# A nanobody against a cyclophilin-like domain

A leucine on a β-strand, with a proline, two threonines and a glutamate nearby, offers a binder a hydrophobic spot in partly polar surroundings. It belongs to our target, a cyclophilin-like domain-containing protein from Desulfovibrionaceae.

Target sequence: MKKPILTLAVAAWMGYCGNALAEEGAGQRVHLSFAGGEAVVLLEDHPASRDFAAGLPLTVTFEDYNGTEKIAYLPERLDTEGSPSSCDPSEGSFTYYAPWGNLAVFYRDFRHSRGLVPLGRVESGMEDLSALKDGTTVLMERME

Starting nanobody: EVQLVESGGGLVQAGGSLRLSCVASGITDINNPLAWYRQPPGNERDWVATIVGSNINYADSVKGRFTVSRDNAKNTLYLQMNSLEPEDTATYYCWDPRNQIWGQGTLVTVSS

The predicted pose of the binder on its target:
Amino acid sequence: MKKPILTLAVAAWMGYCGNALAEEGAGQRVHLSFAGGEAVVLLEDHPASRDFAAGLPLTVTFEDYNGTEKIAYLPERLDTEGSPSSCDPSEGSFTYYAPWGNLAVFYRDFRHSRGLVPLGRVESGMEDLSALKDGTTVLMERME
Amino acid sequence: EVQLVESGGGLVQAGGSLRLSCVASGITDINNPLAWYRQPPGNERDWVATIVGSNINYADSVKGRFTVSRDNAKNTLYLQMNSLEPEDTATYYCWDPRNQIWGQGTLVTVSS
């Protein structure tokens, strides 16, 4: 007599558990408030994005950089160990440039960039963000 | 419905002090963020300070001179302004960033 059914049931449970492991930290949203509008960012789940979220609320100032992104320096560097260390930014990319310690919110696509940690994406309010005037103060806070 | 009503503005000599109040009605979360902005005559609104829970952040131009405090029992945000300068002349606004609600403003005039 052969017992192959028990092996298949165990394999099915293992495959199912793989999807459940990605649930913690998924869906953490960050609200950006400023005197010209608002935006929402949906964070990815990795050490740098969790460290960013743990440091909120924060008030930072944004400036345009290179005609492709809005940047703001964080008061403390993020811990990026165990996080992606590069990405291909696109419109709506919410990123952290580890060498300088700044957020970079892209409103244009840009080439693959080493040192650029993908924290998440702008879920709403990209129009307001892309129109930020230099030196605009933005409040960032976790959403429920 | 959230409403914000500022008061305490007026005319003051340079070097003087004023305390502004913002009575916030309709806010049920005591950690709800509130902010002070100011609009100098003929200019855009400038950020002054934000309070979120116990965290307070100030614009560099007012650090050491202005102090924010909050009385949750009265639903009131305060701005204590000391060592006032003519450049502090503005209409001062209370703002709720979560609800995107502005108060009507209170005028502060600092004479030299």

All structures and binding effects here are computed, not measured. Numbering runs sequentially along each chain rather than by an antibody scheme.

That leucine, Leu139, initially meets all three of the binder's recognition loops, through Pro33 in CDR1, Val52 in CDR2 and Pro97 in CDR3. Binder Tyr37, Trp95 and Trp102 gather around target Ala35, while binder Glu44 and Arg98 form salt bridges to target Lys133 and Glu141. Each mutant is made from the baseline, the best design so far, and replaces it only by improving on it.

## T50I, N57K and R98S

With T50I, N57K and R98S, predicted binding is weaker. In the baseline, CDR2 residues Thr50 and Asn57 only graze target Thr59, while Arg98 pairs with target Glu141. The mutant cannot be placed reliably. Serine cannot form a salt bridge, a plausible cost, though the three effects are inseparable.

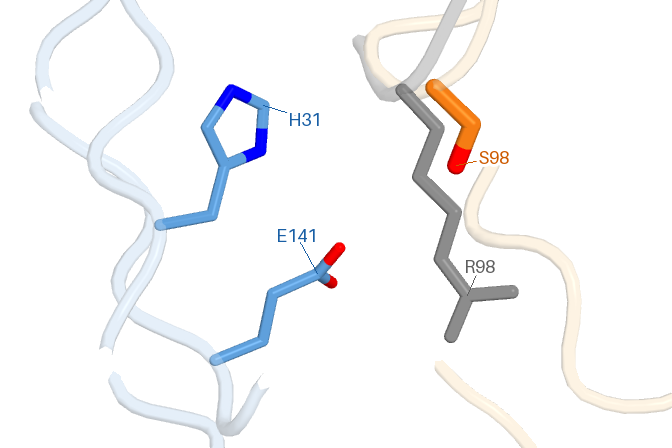
R98S overlaid on the baseline pose near target His31 and Glu141, with the old side chain gray, the new one orange and target residues blue. Each close-up shows one of several predicted models, with close polar atoms joined by dashes; the description keeps to bonds found in a majority of the models.

## S54D and I56T

S54D and I56T make a poorer predicted binder. Neither CDR2 position has a steady partner in the baseline, and the mutant's placement is uncertain, so the contacts offer no explanation.

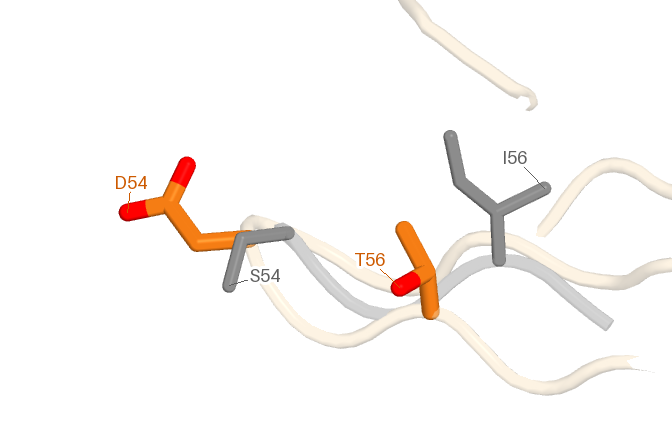
S54D and I56T, with no target residue close enough to draw.

## W95F, P97I and R98H

Computed binding goes down with W95F, P97I and R98H. The original CDR3 residues contact the target at Phe34 and Ala35, at Leu139, and at Glu141, respectively. No dependable pose emerges, but histidine, shorter and mostly neutral, probably replaces arginine poorly.

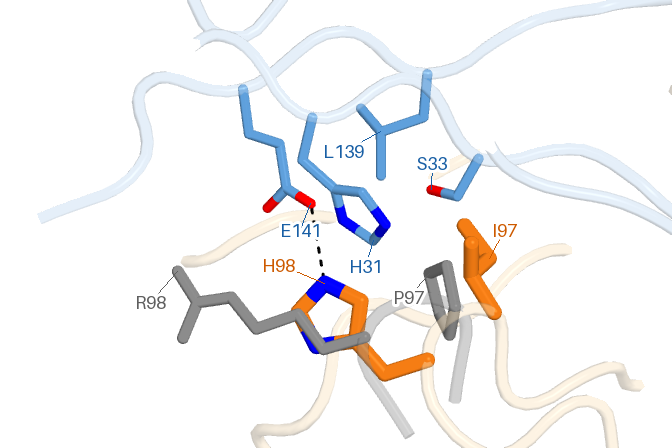
P97I and R98H with target His31, Ser33, Leu139 and Glu141.

## P33N, W95F and Q100N

The mutant carrying P33N, W95F and Q100N is less likely to bind, by the model. It puts a polar group where binder Pro33 meets target Leu139, shrinks the ring against target Phe34 and Ala35, and shortens a marginal CDR3 contact. Poorer hydrophobic packing is possible, although the new geometry is unresolved.

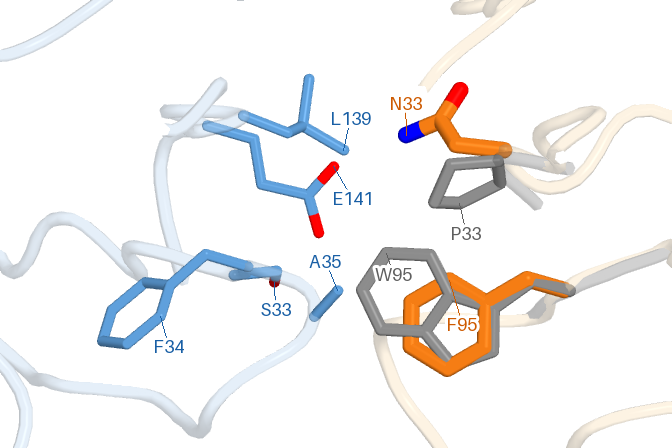
P33N and W95F overlaid on the baseline pose, with target Phe34, Ala35 and Leu139.

## N55S

N55S leaves predicted affinity about the same and is not kept. Asn55 in CDR2 merely brushes target Pro57, so there may be little to lose in this pose. Where the serine would sit is unclear.

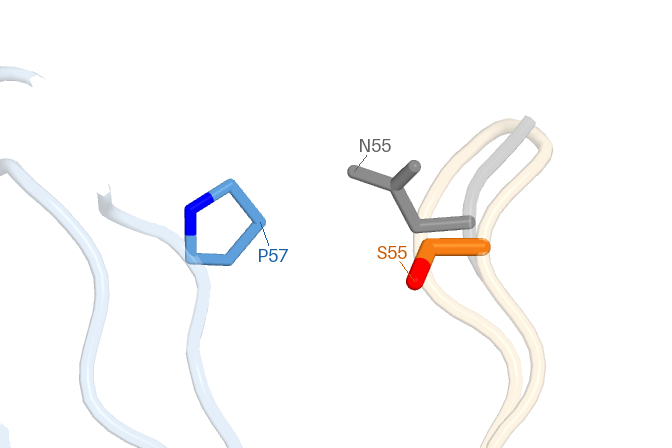
N55S beside target Pro57.

## P97Q

Predicted affinity is lower with P97Q. Binder Pro97 rests on target Leu139, whereas the mutant has no trustworthy pose. A polar amide is presumably a poor partner for that leucine.

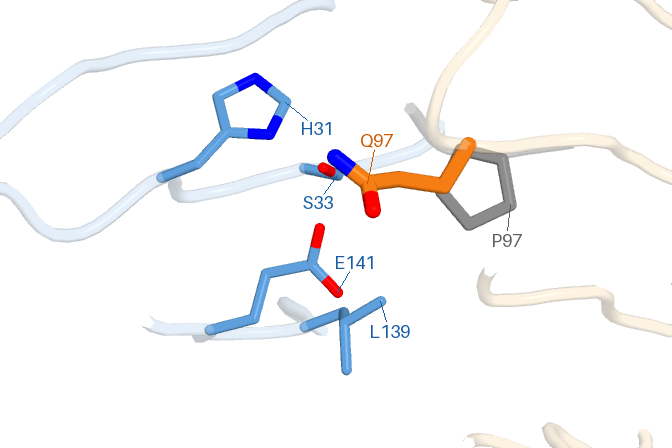
P97Q overlaid on the baseline pose, with target His31, Ser33, Leu139 and Glu141.

## V52I and P97F

V52I and P97F give stronger predicted binding, and this mutant becomes the baseline. Like valine, binder Ile52 lies against target Pro57 and Leu139. Phe97 retains target Leu139 and adds Ser33, while binder Thr50 settles onto target Thr59. The larger hydrophobic side chains may cover the strands better, but neither can be credited alone.

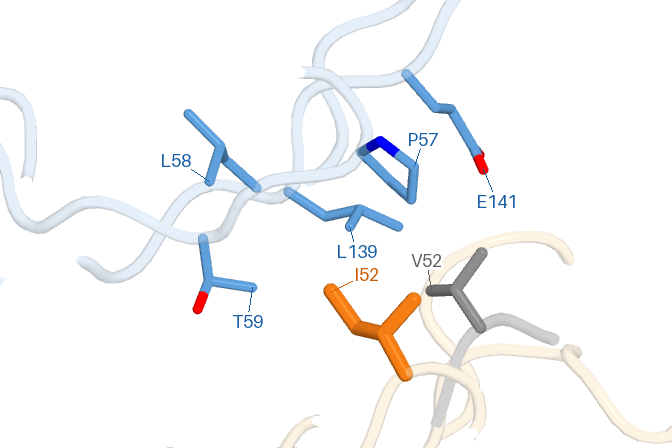
V52I with target Pro57, Thr59 and Leu139.

## I30S, P33A and I52G

Computed binding goes up with I30S, P33A and I52G, all carried forward. In CDR1, position 30 has no steady contact before or after, and Ala33 still meets target Leu139. Gly52 gives up the packing on target Pro57 and Leu139 and only skims Thr59.

The pose also shifts. Binder Trp47 now hydrogen-bonds to target Thr137, binder Thr50 packs against that threonine, and binder Asn55 bonds to the backbone of target Thr59. Removing bulk may let CDR2 settle where its polar groups find partners.

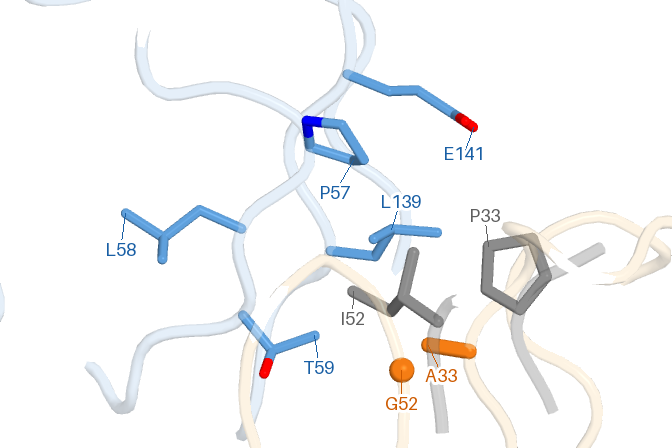
I52G and P33A with target Pro57, Thr59 and Leu139.

## A33P, G52V and F97L

A33P, G52V and F97L make predicted binding far weaker. Baseline Phe97 now spans target Phe34, Thr137, Val138 and Leu139, a surface leucine may cover less well. Restoring proline and valine could also crowd the shifted interface. Without a reliable mutant pose, both ideas remain inferences.

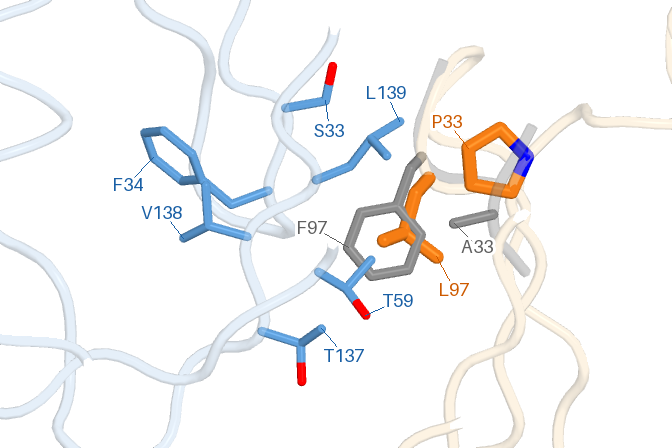
F97L and A33P with target Phe34, Thr137, Val138 and Leu139.

## N99S

N99S yields a better predicted binder and the next baseline. Neither side chain at this CDR3 position steadily touches the target. Elsewhere, binder Thr50 trades packing on target Thr137 for a hydrogen bond, replacing the one from binder Trp47. Trp47 gains contact with target Thr61, and binder Phe97 leaves target Phe34. The benefit appears indirect.

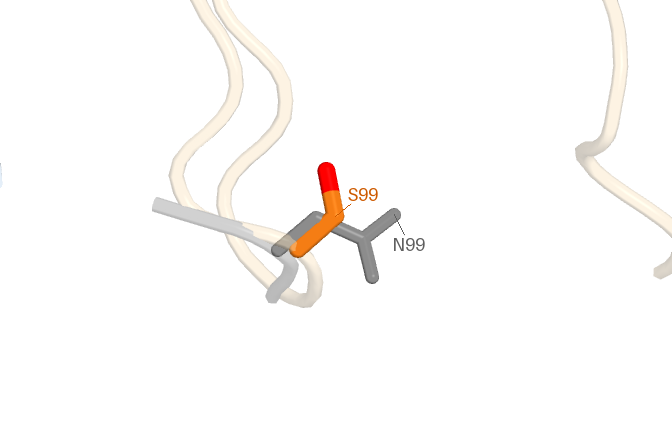
N99S, with no target residue near enough to show.

## I56T

Computed binding is essentially unchanged by I56T, so the baseline stays. This CDR2 position lacks a lasting target contact with either side chain, which fits the result.

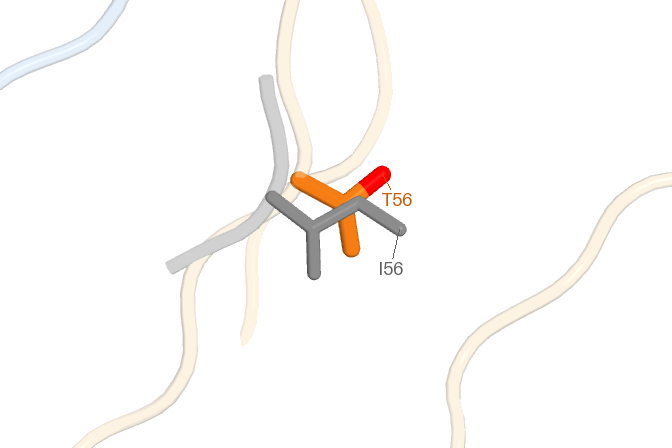
I56T, with no target residue within drawing range.

## W95Y and R98L

With W95Y and R98L, predicted affinity is much lower. Tyrosine offers target Phe34 and Ala35 a smaller ring than tryptophan, and leucine cannot pair with the charge of target Glu141. Either loss could matter, and the mutant's binding geometry is uncertain.

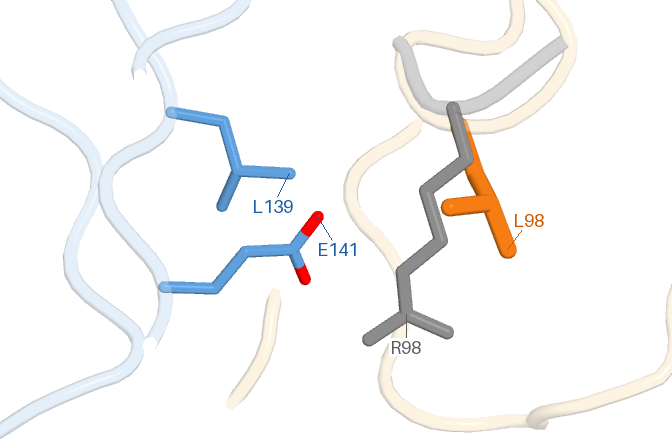
R98L overlaid on the baseline pose, with target Leu139 and Glu141.

## S54G, N55F and R98K

S54G, N55F and R98K leave the nanobody far less likely to bind, by the model. In the baseline, Ser54 hydrogen-bonds to the backbone of target Pro57, and Asn55 to both backbone and side chain of target Thr59. Gly54 has no steady contact, Phe55 lies instead on target Pro57 and Leu139, and Lys98 loses the bridge to target Glu141 despite its positive charge.

Binder Ala33, Trp47 and Thr50 also lose contacts, while Gln100 gains a bond to the backbone of target Gly37. The new contacts apparently cannot replace the polar network.

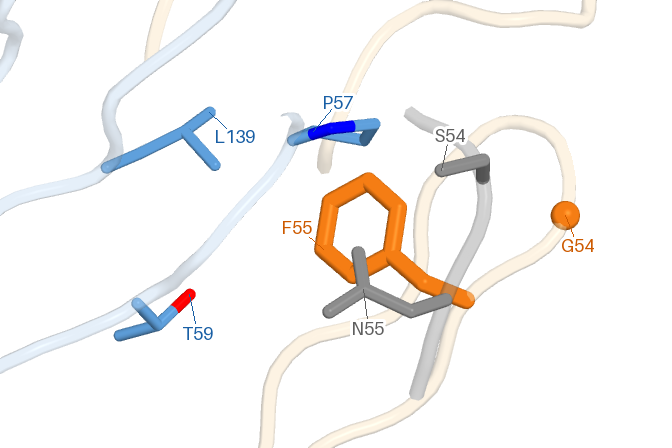
N55F and S54G with target Pro57, Thr59 and Leu139, the baseline overlaid on the mutant's pose.

## G52V, S54E and F97M

Computed binding drops sharply with G52V, S54E and F97M. Valine adds bulk near target Thr59, glutamate removes the hydroxyl bonded to target Pro57, and methionine replaces the flat ring over target Ser33, Thr137, Val138 and Leu139. No convincing pose shows which matters most.

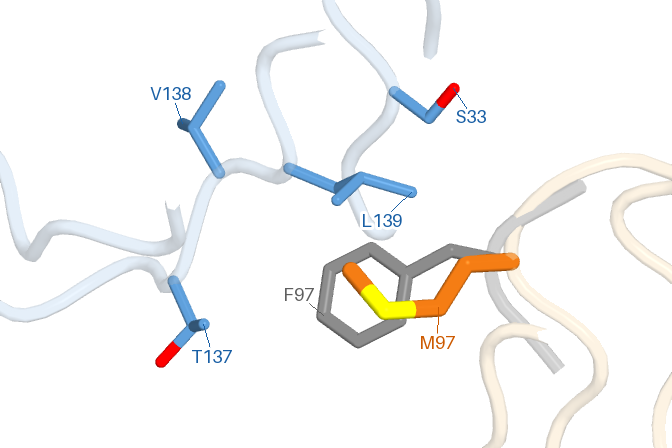
F97M with target Ser33, Thr137, Val138 and Leu139.

## G53L

G53L weakens predicted binding. Gly53 in CDR2 hardly reaches target Pro57, whereas leucine presses on both Pro57 and Leu139. Binder Ser54 loses its backbone-to-backbone bond with that proline. Added hydrophobic contact evidently does not guarantee a gain.

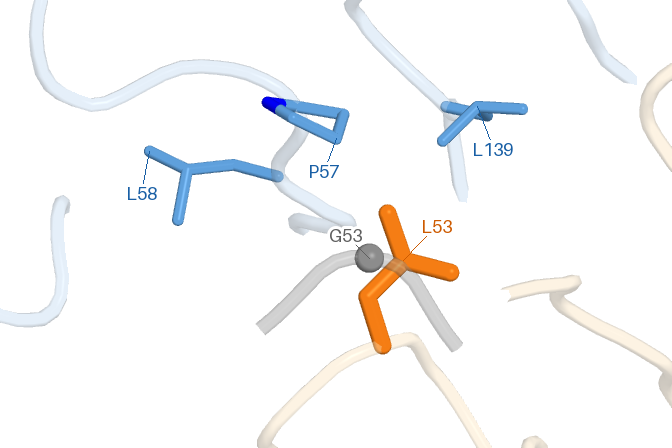
G53L with target Pro57, Leu58 and Leu139.

## G53S, N55L and N57E

G53S, N55L and N57E produce a far poorer predicted binder. Ser53, like glycine, only grazes target Pro57. Both baseline asparagines hydrogen-bond to the backbone and side chain of target Thr59, but Leu55 merely rests against it and Glu57 brushes target Thr61 and Thr137. Binder Trp47 and Thr50 lose packing too. Loss of the amides is the likeliest cause.

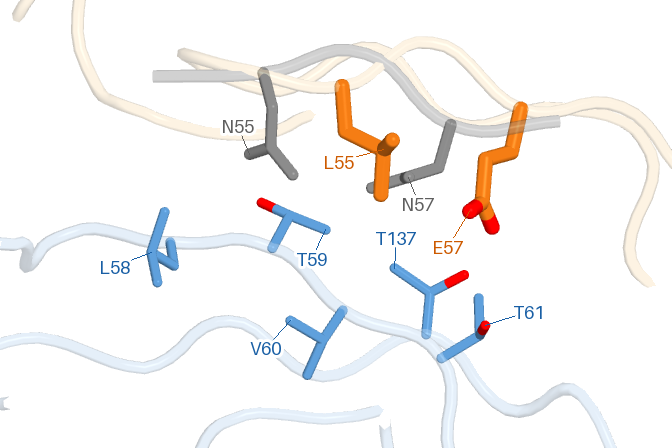
N55L and N57E with target Thr59, Thr61 and Thr137.

## G53E

Predicted affinity is higher with G53E, which is kept. Glutamate turns a glancing contact with target Pro57 into packing, without forming a salt bridge. Binder Ser54 loses the same backbone bond as with G53L, so that loss cannot explain the opposite outcomes. Perhaps glutamate fits because it meets the proline without also pressing on target Leu139.

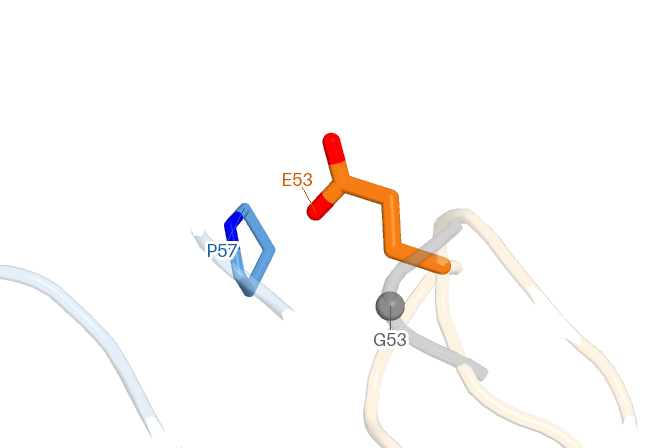
G53E beside target Pro57.

## What this target wants from a binder

The best design carries I30S, P33A, V52G, G53E, P97F and N99S. Its predicted binding is far stronger than the starting nanobody's, and its interface is modelled with confidence.

Final sequence: EVQLVESGGGLVQAGGSLRLSCVASGITDSNNALAWYRQPPGNERDWVATIGESNINYADSVKGRFTVSRDNAKNTLYLQMNSLEPEDTATYYCWDFRSQIWGQGTLVTVSS

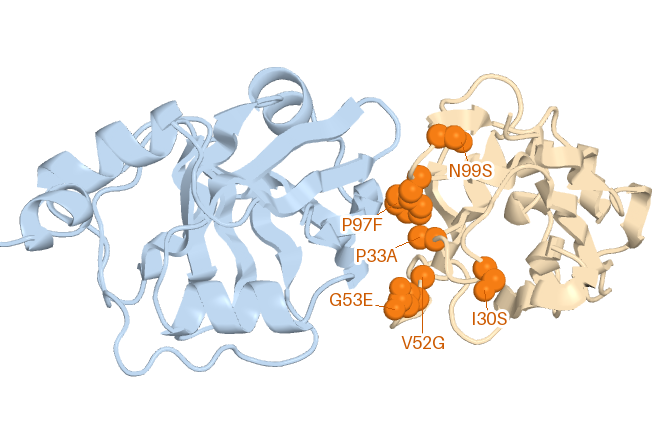
The final complex, with the target pale blue, the binder pale orange and side chains that differ from the start as orange spheres.

The predictions favor nonpolar cover for target Leu139, supplied by binder Phe97 and Ala33, together with glycine at binder position 52. The binder's aromatic Tyr37, Trp95 and Trp102 surround target Ala35, and its Trp47 lies on target Thr61 and Thr137.

Beside this packing, they favor short hydrogen-bonding side chains in CDR2: Thr50 for target Thr137, Ser54 for the backbone of target Pro57, and Asn55 and Asn57 for target Thr59. Binder Arg98 and Glu44 retain their salt bridges, although Glu44 is never varied. Binder Glu53 and Ser99 each have support from a single substitution, while most other preferences rest on combined changes.

The predictions argue against glutamine at binder position 97 and leucine at 53. They also disfavor combinations that replace Trp95, Phe97 or Arg98, restore bulk at position 52, or exchange CDR2's hydrogen bonds for hydrophobic contact.